Target, a tyrosine phosphatase from Fulvivirga: MITFKKLDQSHHRQVVTMLAETRLPFEDIDLNVHHMIGAYDGERLKGIAALELYGQYALLRSVAVDTREQQKGLGSTLIEEVLKTAKALNLSNLYLLTETAEGFFSKLGFVKTERSEVPTTVMGSREFKYLCPESAICMMRQI

Starting nanobody: QVQLQESGGGLVQPGGSLRLSCAASGTLAEYSYLGWYRQAPGKERELVAAIGYRGITYYAESVEGRFTISRDNVKNTLYLQMNSLKPEDTAMYYCRDYFYNSWGQGTQVTVSS

The two are predicted to dock like this:
């Protein structure tokens, strides 16, 4: 049975492990700043996703699922929980960058978006400026 | 683009040490993460250690305390110091650049008495 919780600094090592193993940046995650949701099976962390907040907007980043849990259901369920959290936080739009998962996020209501249409606060994030290749696809979802 | 070349592998006895090097040529992204992976025969390639551009490191549990990852940004070289080697460390070792998702050709490490 999968449960969800907001992660705090005590989970930092588990988060770094999952990010490193999925080839994602792990140096700039601050669990006192980023709103990170963890998906658990019992006591084992199976998935993470983070919201980086910019007023009424957020960057959805650090989406990772344990490689042993390559079932489509966990990824979708994790993002559905992110969307519930975004609504509870009164966010209006989520943005993300992806190299390989456009189809996955499209099924969850994200649409491809030109970077010129991304709010300047979100464009100032480290993901947009430094951490993702220019070839990454930008997507947006209204909440 | 970046091209990666590993060196420093070889045959070593249990308890021995090796130092792997990974030389990068071409353009290495300023904010790139670098990693060492290994693949034993019949197994999937697994992450051994990673290092970010600020120098923060990650180690797999099986090697923590025995292996040390480091990078020299002047020489554009990634290192893996491997101490207290065990037979289960036998594998082909690859370096990887996260930003361009580039791999080296690999260097063989064999730990055998």

The site spans a target helix from Arg13 to Glu21, the following loop from Arg23 to Asp28, and a patch from Arg126 to Pro133. The nanobody meets it with all three CDRs and some framework. Numbering runs sequentially along each chain, without an antibody scheme. All structures and effects on binding are computed rather than measured.

## Round 1: positions 58 and 98

Due to leucine in place of Tyr58 and aspartate in place of Tyr98, the predicted interaction is undermined. In CDR2, Leu58 trades a hydrogen bond to target Glu21 for nonpolar contact with target Val16 and Phe26. In CDR3, Asp98 still touches target Arg23 but loses the tyrosine's hydrogen bonds. Either mutation could be responsible.

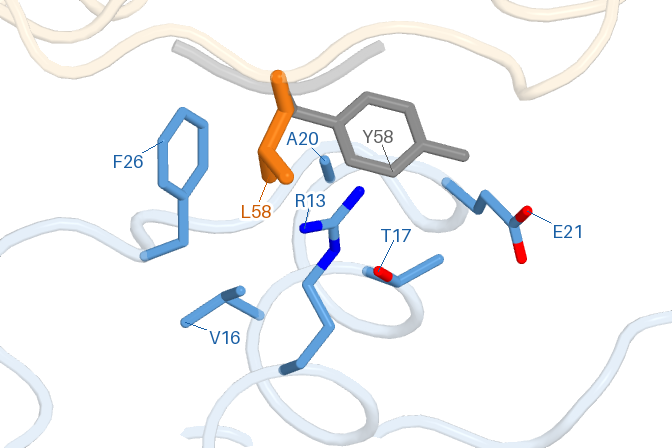
Leucine in place of Tyr58 near target Val16, Glu21 and Phe26, with the old side chain gray, the new one orange and target residues blue. The close-ups each come from a single predicted structure, whose polar contacts are dashed; the text counts only contacts that most of the models share.

## Round 2: positions 54, 57 and 58

What tyrosine in place of both Arg54 and Thr57, with isoleucine in place of Tyr58, does is sharply reduce predicted binding. Arg54 had gripped target Glu27, while Thr57 had no stable contact. The variant cannot be placed reliably, so contacts offer no explanation.

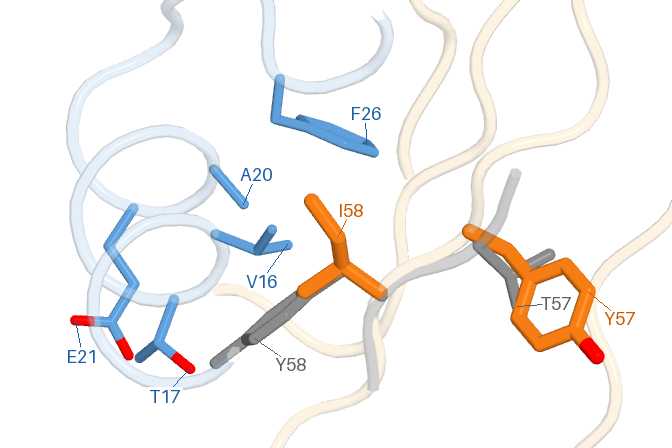
Isoleucine in place of Tyr58 and tyrosine in place of Thr57, overlaid on the earlier pose near target Ala20 and Phe26.

## Round 3: positions 58 and 96

With isoleucine in place of Tyr58 and tyrosine in place of Arg96, predicted affinity improves over the running best. Ile58 gives up the bond to target Glu21 but nestles against target Val16, Thr17, Ala20 and Phe26, a largely nonpolar surface. In CDR3, Tyr96 keeps contact with target Arg23 without setting one positive charge beside another. Both changes plausibly help, and both are carried forward.

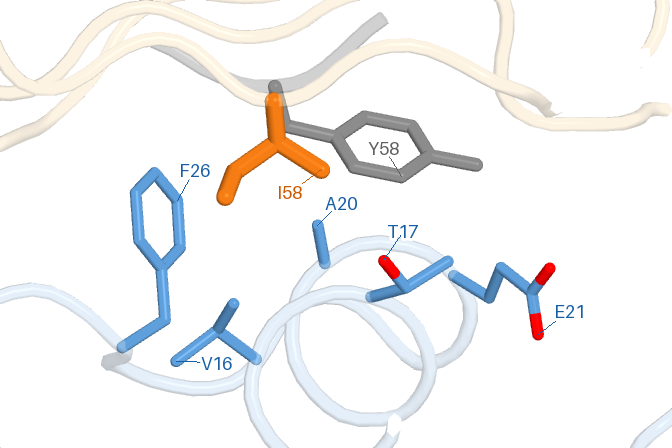
Isoleucine in place of Tyr58 among target Val16, Thr17, Ala20 and Phe26.

## Round 4: positions 31 and 99

The variant with leucine in place of Tyr31 and methionine in place of Phe99 shows poorer predicted binding. In CDR1, Leu31 loses contact with target Tyr130. In CDR3, Met99 moves from target Cys132 and Pro133 to Leu131. Flat rings may suit these surfaces better.

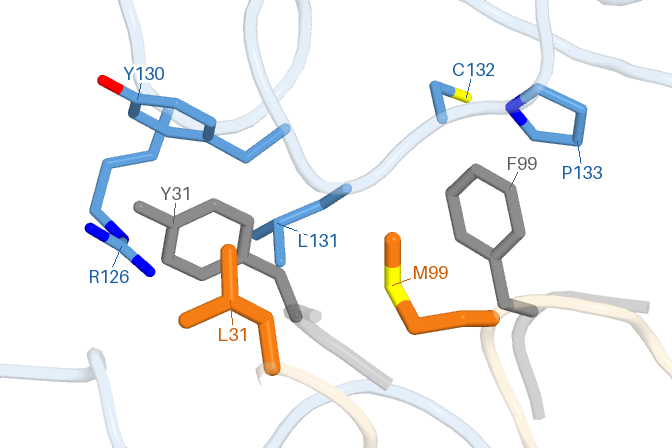
Leucine in place of Tyr31 and methionine in place of Phe99 near target Tyr130 to Pro133.

## Round 5: positions 96 and 99

Introducing arginine in place of Tyr96 and tyrosine in place of Phe99 is expected to lower binding greatly. Arg96 restores the like-charge pairing with target Arg23, a likely penalty. Tyr99 keeps target Pro133 but exchanges Cys132 for Leu131, and may share the blame.

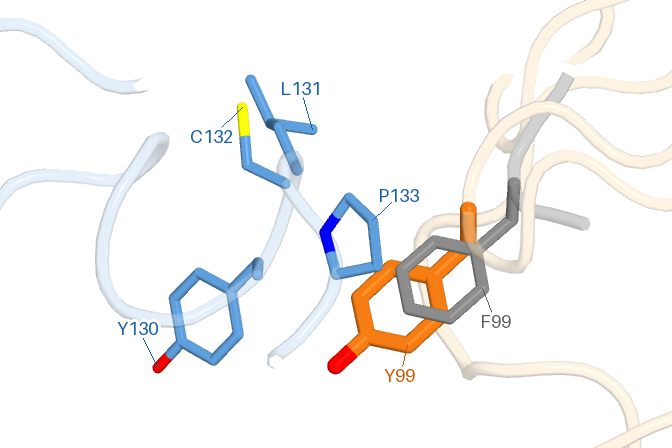
Tyrosine in place of Phe99 beside target Leu131, Cys132 and Pro133.

## Round 6: positions 33, 52 and 54

Due to glycine in place of Tyr33, leucine in place of Gly52 and glutamine in place of Arg54, the modelled interaction is severely undermined. No dependable pose emerges. Removing the CDR1 ring from target Arg23, Leu24 and Phe26 could leave a gap, while Leu52 could crowd the same loop.

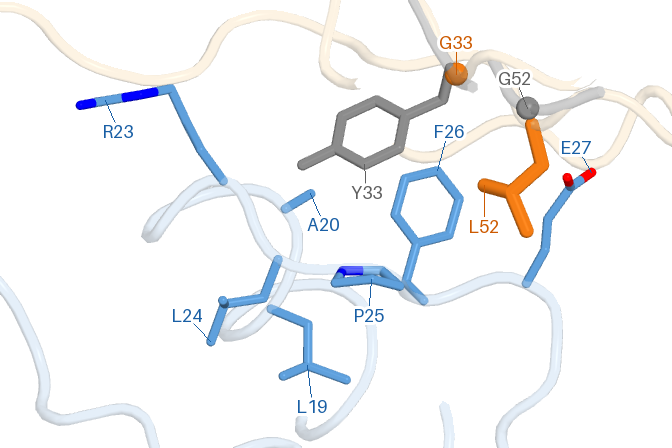
Glycine in place of Tyr33 and leucine in place of Gly52, overlaid on the earlier pose along target Arg23 to Glu27.

## Round 7: positions 33 and 53

What leucine in place of Tyr33 and phenylalanine in place of Tyr53 do is leave predicted binding about as it was. Leu33 loses a hydrogen bond to the target backbone but lies along target Pro25, Phe26 and Glu27. Phe53 loses the bond to target Arg126, keeping its backbone bond to Glu27. Both hydroxyls appear dispensable here, though neither mutation is retained.

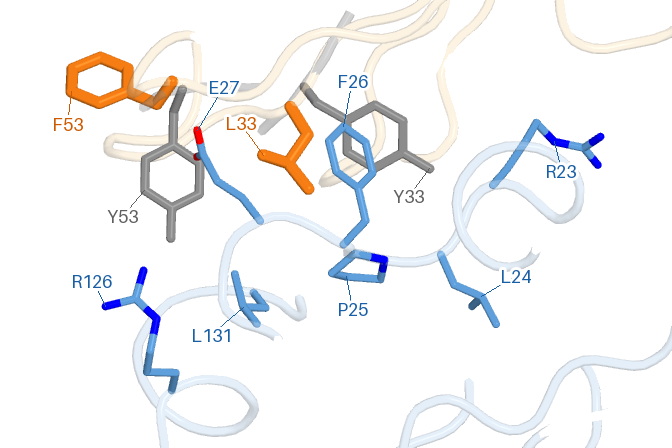
Leucine in place of Tyr33 and phenylalanine in place of Tyr53 near target Phe26, Glu27 and Arg126.

## Round 8: positions 31, 52 and 56

With arginine in place of Tyr31, aspartate in place of Gly52 and threonine in place of Ile56, predicted affinity declines steeply from the running best. Arg31 leaves target Tyr130 to bond with the backbone of target Lys129. Asp52 puts a charge against target Phe26, probably a poor match, and Thr56 loses its hold on target Glu27.

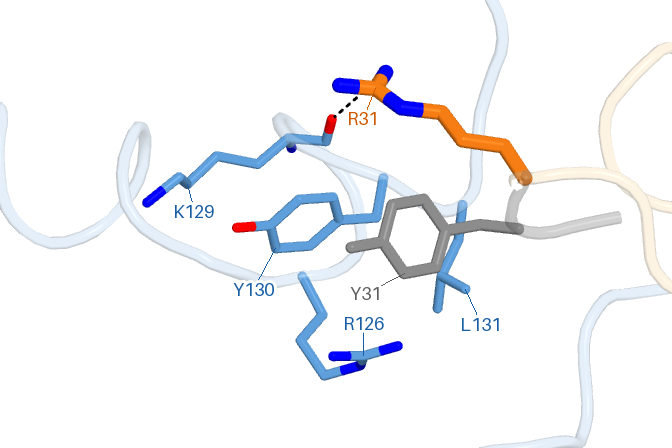
Arginine in place of Tyr31 near target Lys129 and Tyr130.

## Round 9: positions 54, 98 and 99

The variant with histidine in place of Arg54, valine in place of Tyr98 and isoleucine in place of Phe99 shows essentially unchanged predicted binding. His54 still hydrogen-bonds to target Glu27, and Val98 still covers target Leu24 and Pro25. Ile99 shifts from target Cys132 and Pro133 to Leu131. Gains and losses may cancel, and the running best stands.

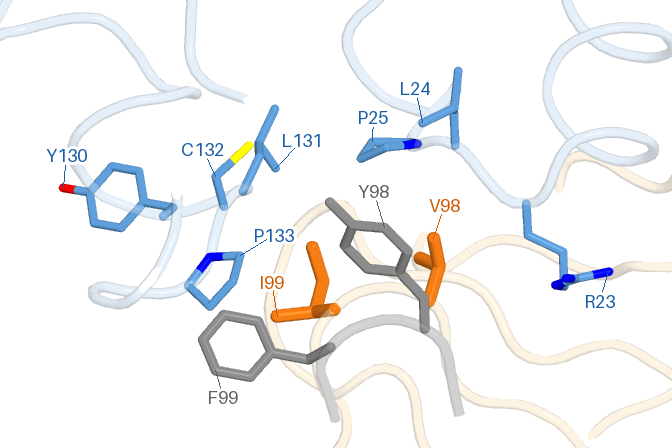
Valine in place of Tyr98 and isoleucine in place of Phe99 near target Leu24, Pro25 and Leu131.

## Round 10: positions 31, 98 and 101

Introducing histidine in place of Tyr31, valine in place of Tyr98 and tyrosine in place of Asn101 is expected to raise binding. His31 keeps a ring against target Tyr130. Val98 retains target Arg23, Leu24 and Pro25 but drops a bond to the target's Leu131 backbone. Where Asn101 had no lasting contact, Tyr101 reaches target Glu99, Thr100 and Pro133. This added surface may explain the gain, although it is not tested alone. All three mutations are carried forward.

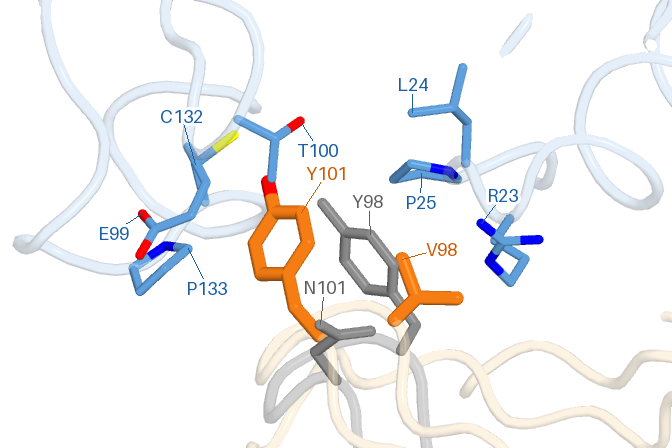
Valine in place of Tyr98 and tyrosine in place of Asn101 near target Pro25, Glu99, Thr100 and Pro133.

## Round 11: positions 52 and 56

Due to alanine in place of Gly52 and proline in place of Ile56, the predicted interaction is strongly undermined. Ala52 now presses on target Glu27, while binder positions 53 and 56 lose their backbone bonds to it. Proline has no amide hydrogen to donate, and either mutation could distort the CDR2 turn.

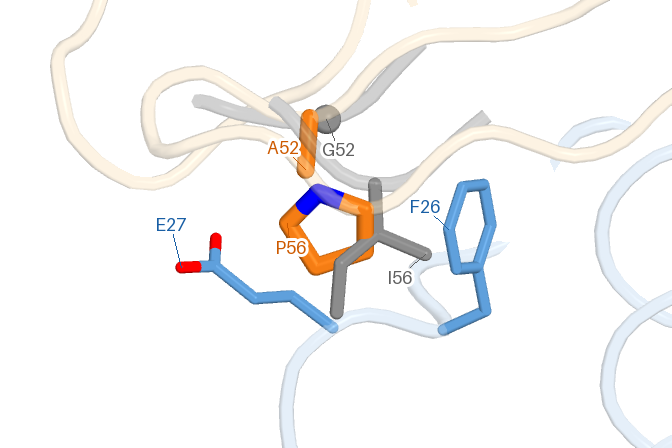
Alanine in place of Gly52 and proline in place of Ile56 beside target Phe26 and Glu27.

## Round 12: positions 33, 96 and 101

What alanine in place of Tyr33, valine in place of Tyr96 and lysine in place of Tyr101 do is greatly reduce predicted binding. Ala33 touches only target Phe26, and Val96 no longer reaches target Arg23. Lys101 leaves its patch for that same arginine. Losing three rings probably strips away too much packing.

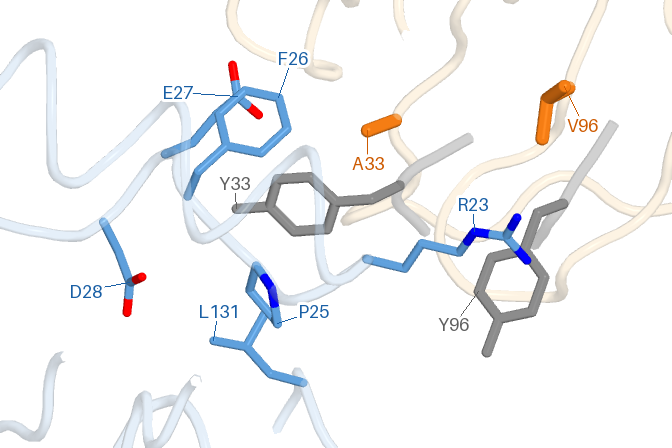
Alanine in place of Tyr33 and valine in place of Tyr96 near target Arg23 and Phe26.

## Round 13: positions 33 and 58

With leucine in place of Tyr33 and tyrosine in place of Ile58, predicted affinity falls far below the running best. Leu33 now reaches only target Phe26. Tyr58 regains the bond to target Glu21 but leaves Val16 and Phe26. Leucine was tolerated in round 7, which points toward position 58, though the background has since changed.

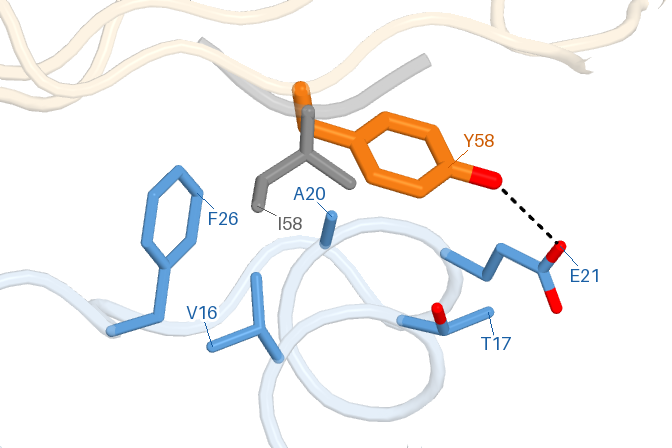
Tyrosine in place of Ile58 near target Val16, Glu21 and Phe26.

## Round 14: positions 53 and 58

The variant with lysine in place of Tyr53 and glutamine in place of Ile58 shows much poorer predicted binding. Its placement is uncertain. Lys53 might be repelled by target Arg126, which the tyrosine had bonded, and polar Gln58 may suit target Val16 and Phe26 poorly.

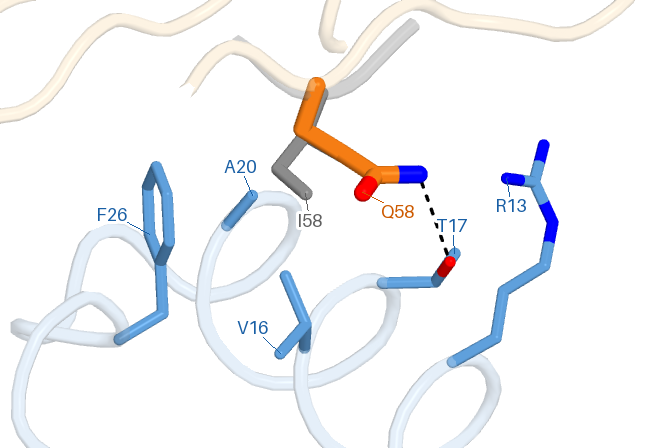
Glutamine in place of Ile58, with target Val16, Ala20 and Phe26.

## Round 15: positions 53, 55 and 96

Introducing phenylalanine in place of Tyr53, serine in place of Gly55 and serine in place of Tyr96 is expected to lower binding sharply. Phe53 loses the bond to target Arg126, as was tolerated in round 7, and Ser55 keeps its backbone bond to target Glu27. Ser96 and framework Tyr37 both lose target Arg23. That seems the likeliest cause, although Ser55 could also strain the turn.

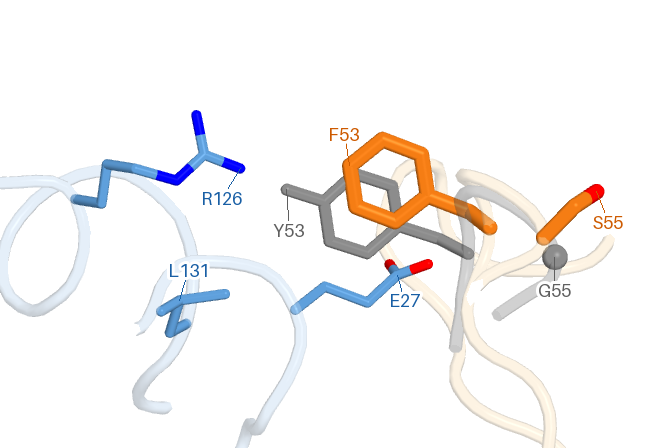
Phenylalanine in place of Tyr53 and serine in place of Gly55 near target Glu27 and Arg126.

## Round 16: positions 31, 33 and 101

Due to tryptophan in place of His31, leucine in place of Tyr33 and alanine in place of Tyr101, the predicted interaction is undermined. Trp31 preserves contact with target Tyr130, but Leu33 keeps only target Phe26 and Ala101 falls out of contact. The lost packing probably accounts for the decline.

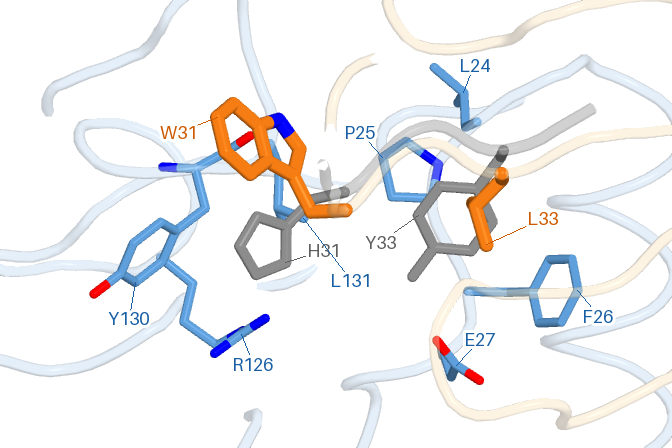
Tryptophan in place of His31 and leucine in place of Tyr33 near target Phe26 and Tyr130.

## The final design and the target's preferences

The best design comes from round 10 and carries His31, Ile58, Tyr96, Val98 and Tyr101. Its interface is confidently modelled, and its predicted binding is far better than the starting nanobody's.

Final sequence: QVQLQESGGGLVQPGGSLRLSCAASGTLAEHSYLGWYRQAPGKERELVAAIGYRGITIYAESVEGRFTISRDNVKNTLYLQMNSLKPEDTAMYYCYDVFYYSWGQGTQVTVSS

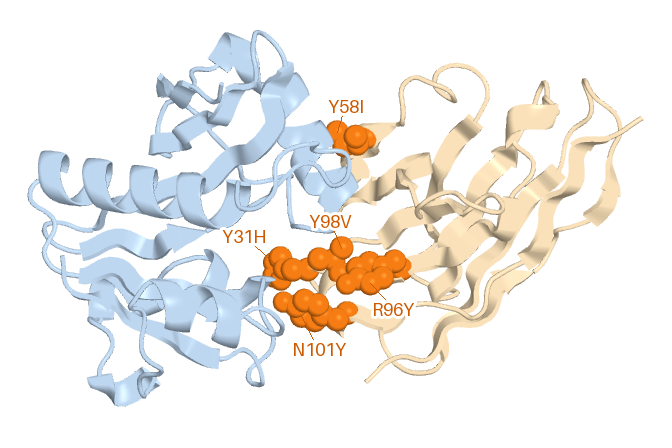
The final complex, with the target pale blue, the binder pale orange and side chains that differ from the start as orange spheres.

The predictions favor a CDR2 backbone, from position 53 to 56, that hydrogen-bonds to target Glu27, with glycine kept at 52 and 55. They favor isoleucine at 58 against target Val16, Ala20 and Phe26, and a large uncharged ring at 96 against target Arg23. Rings also suit 31 against target Tyr130, 33 along target Pro25 to Glu27, and 99 and 101 around target Pro133, while valine suffices at 98. In the framework, Tyr37, Leu47 and Trp103 add packing and Glu64 pairs with target Arg13, though none is varied.

The predictions disfavor positive charge beside target Arg23 or Arg126, polar side chains at 58, proline at 56, and very small residues at 33, 96 or 101. Because every round combines mutations, these single-position preferences remain inferences.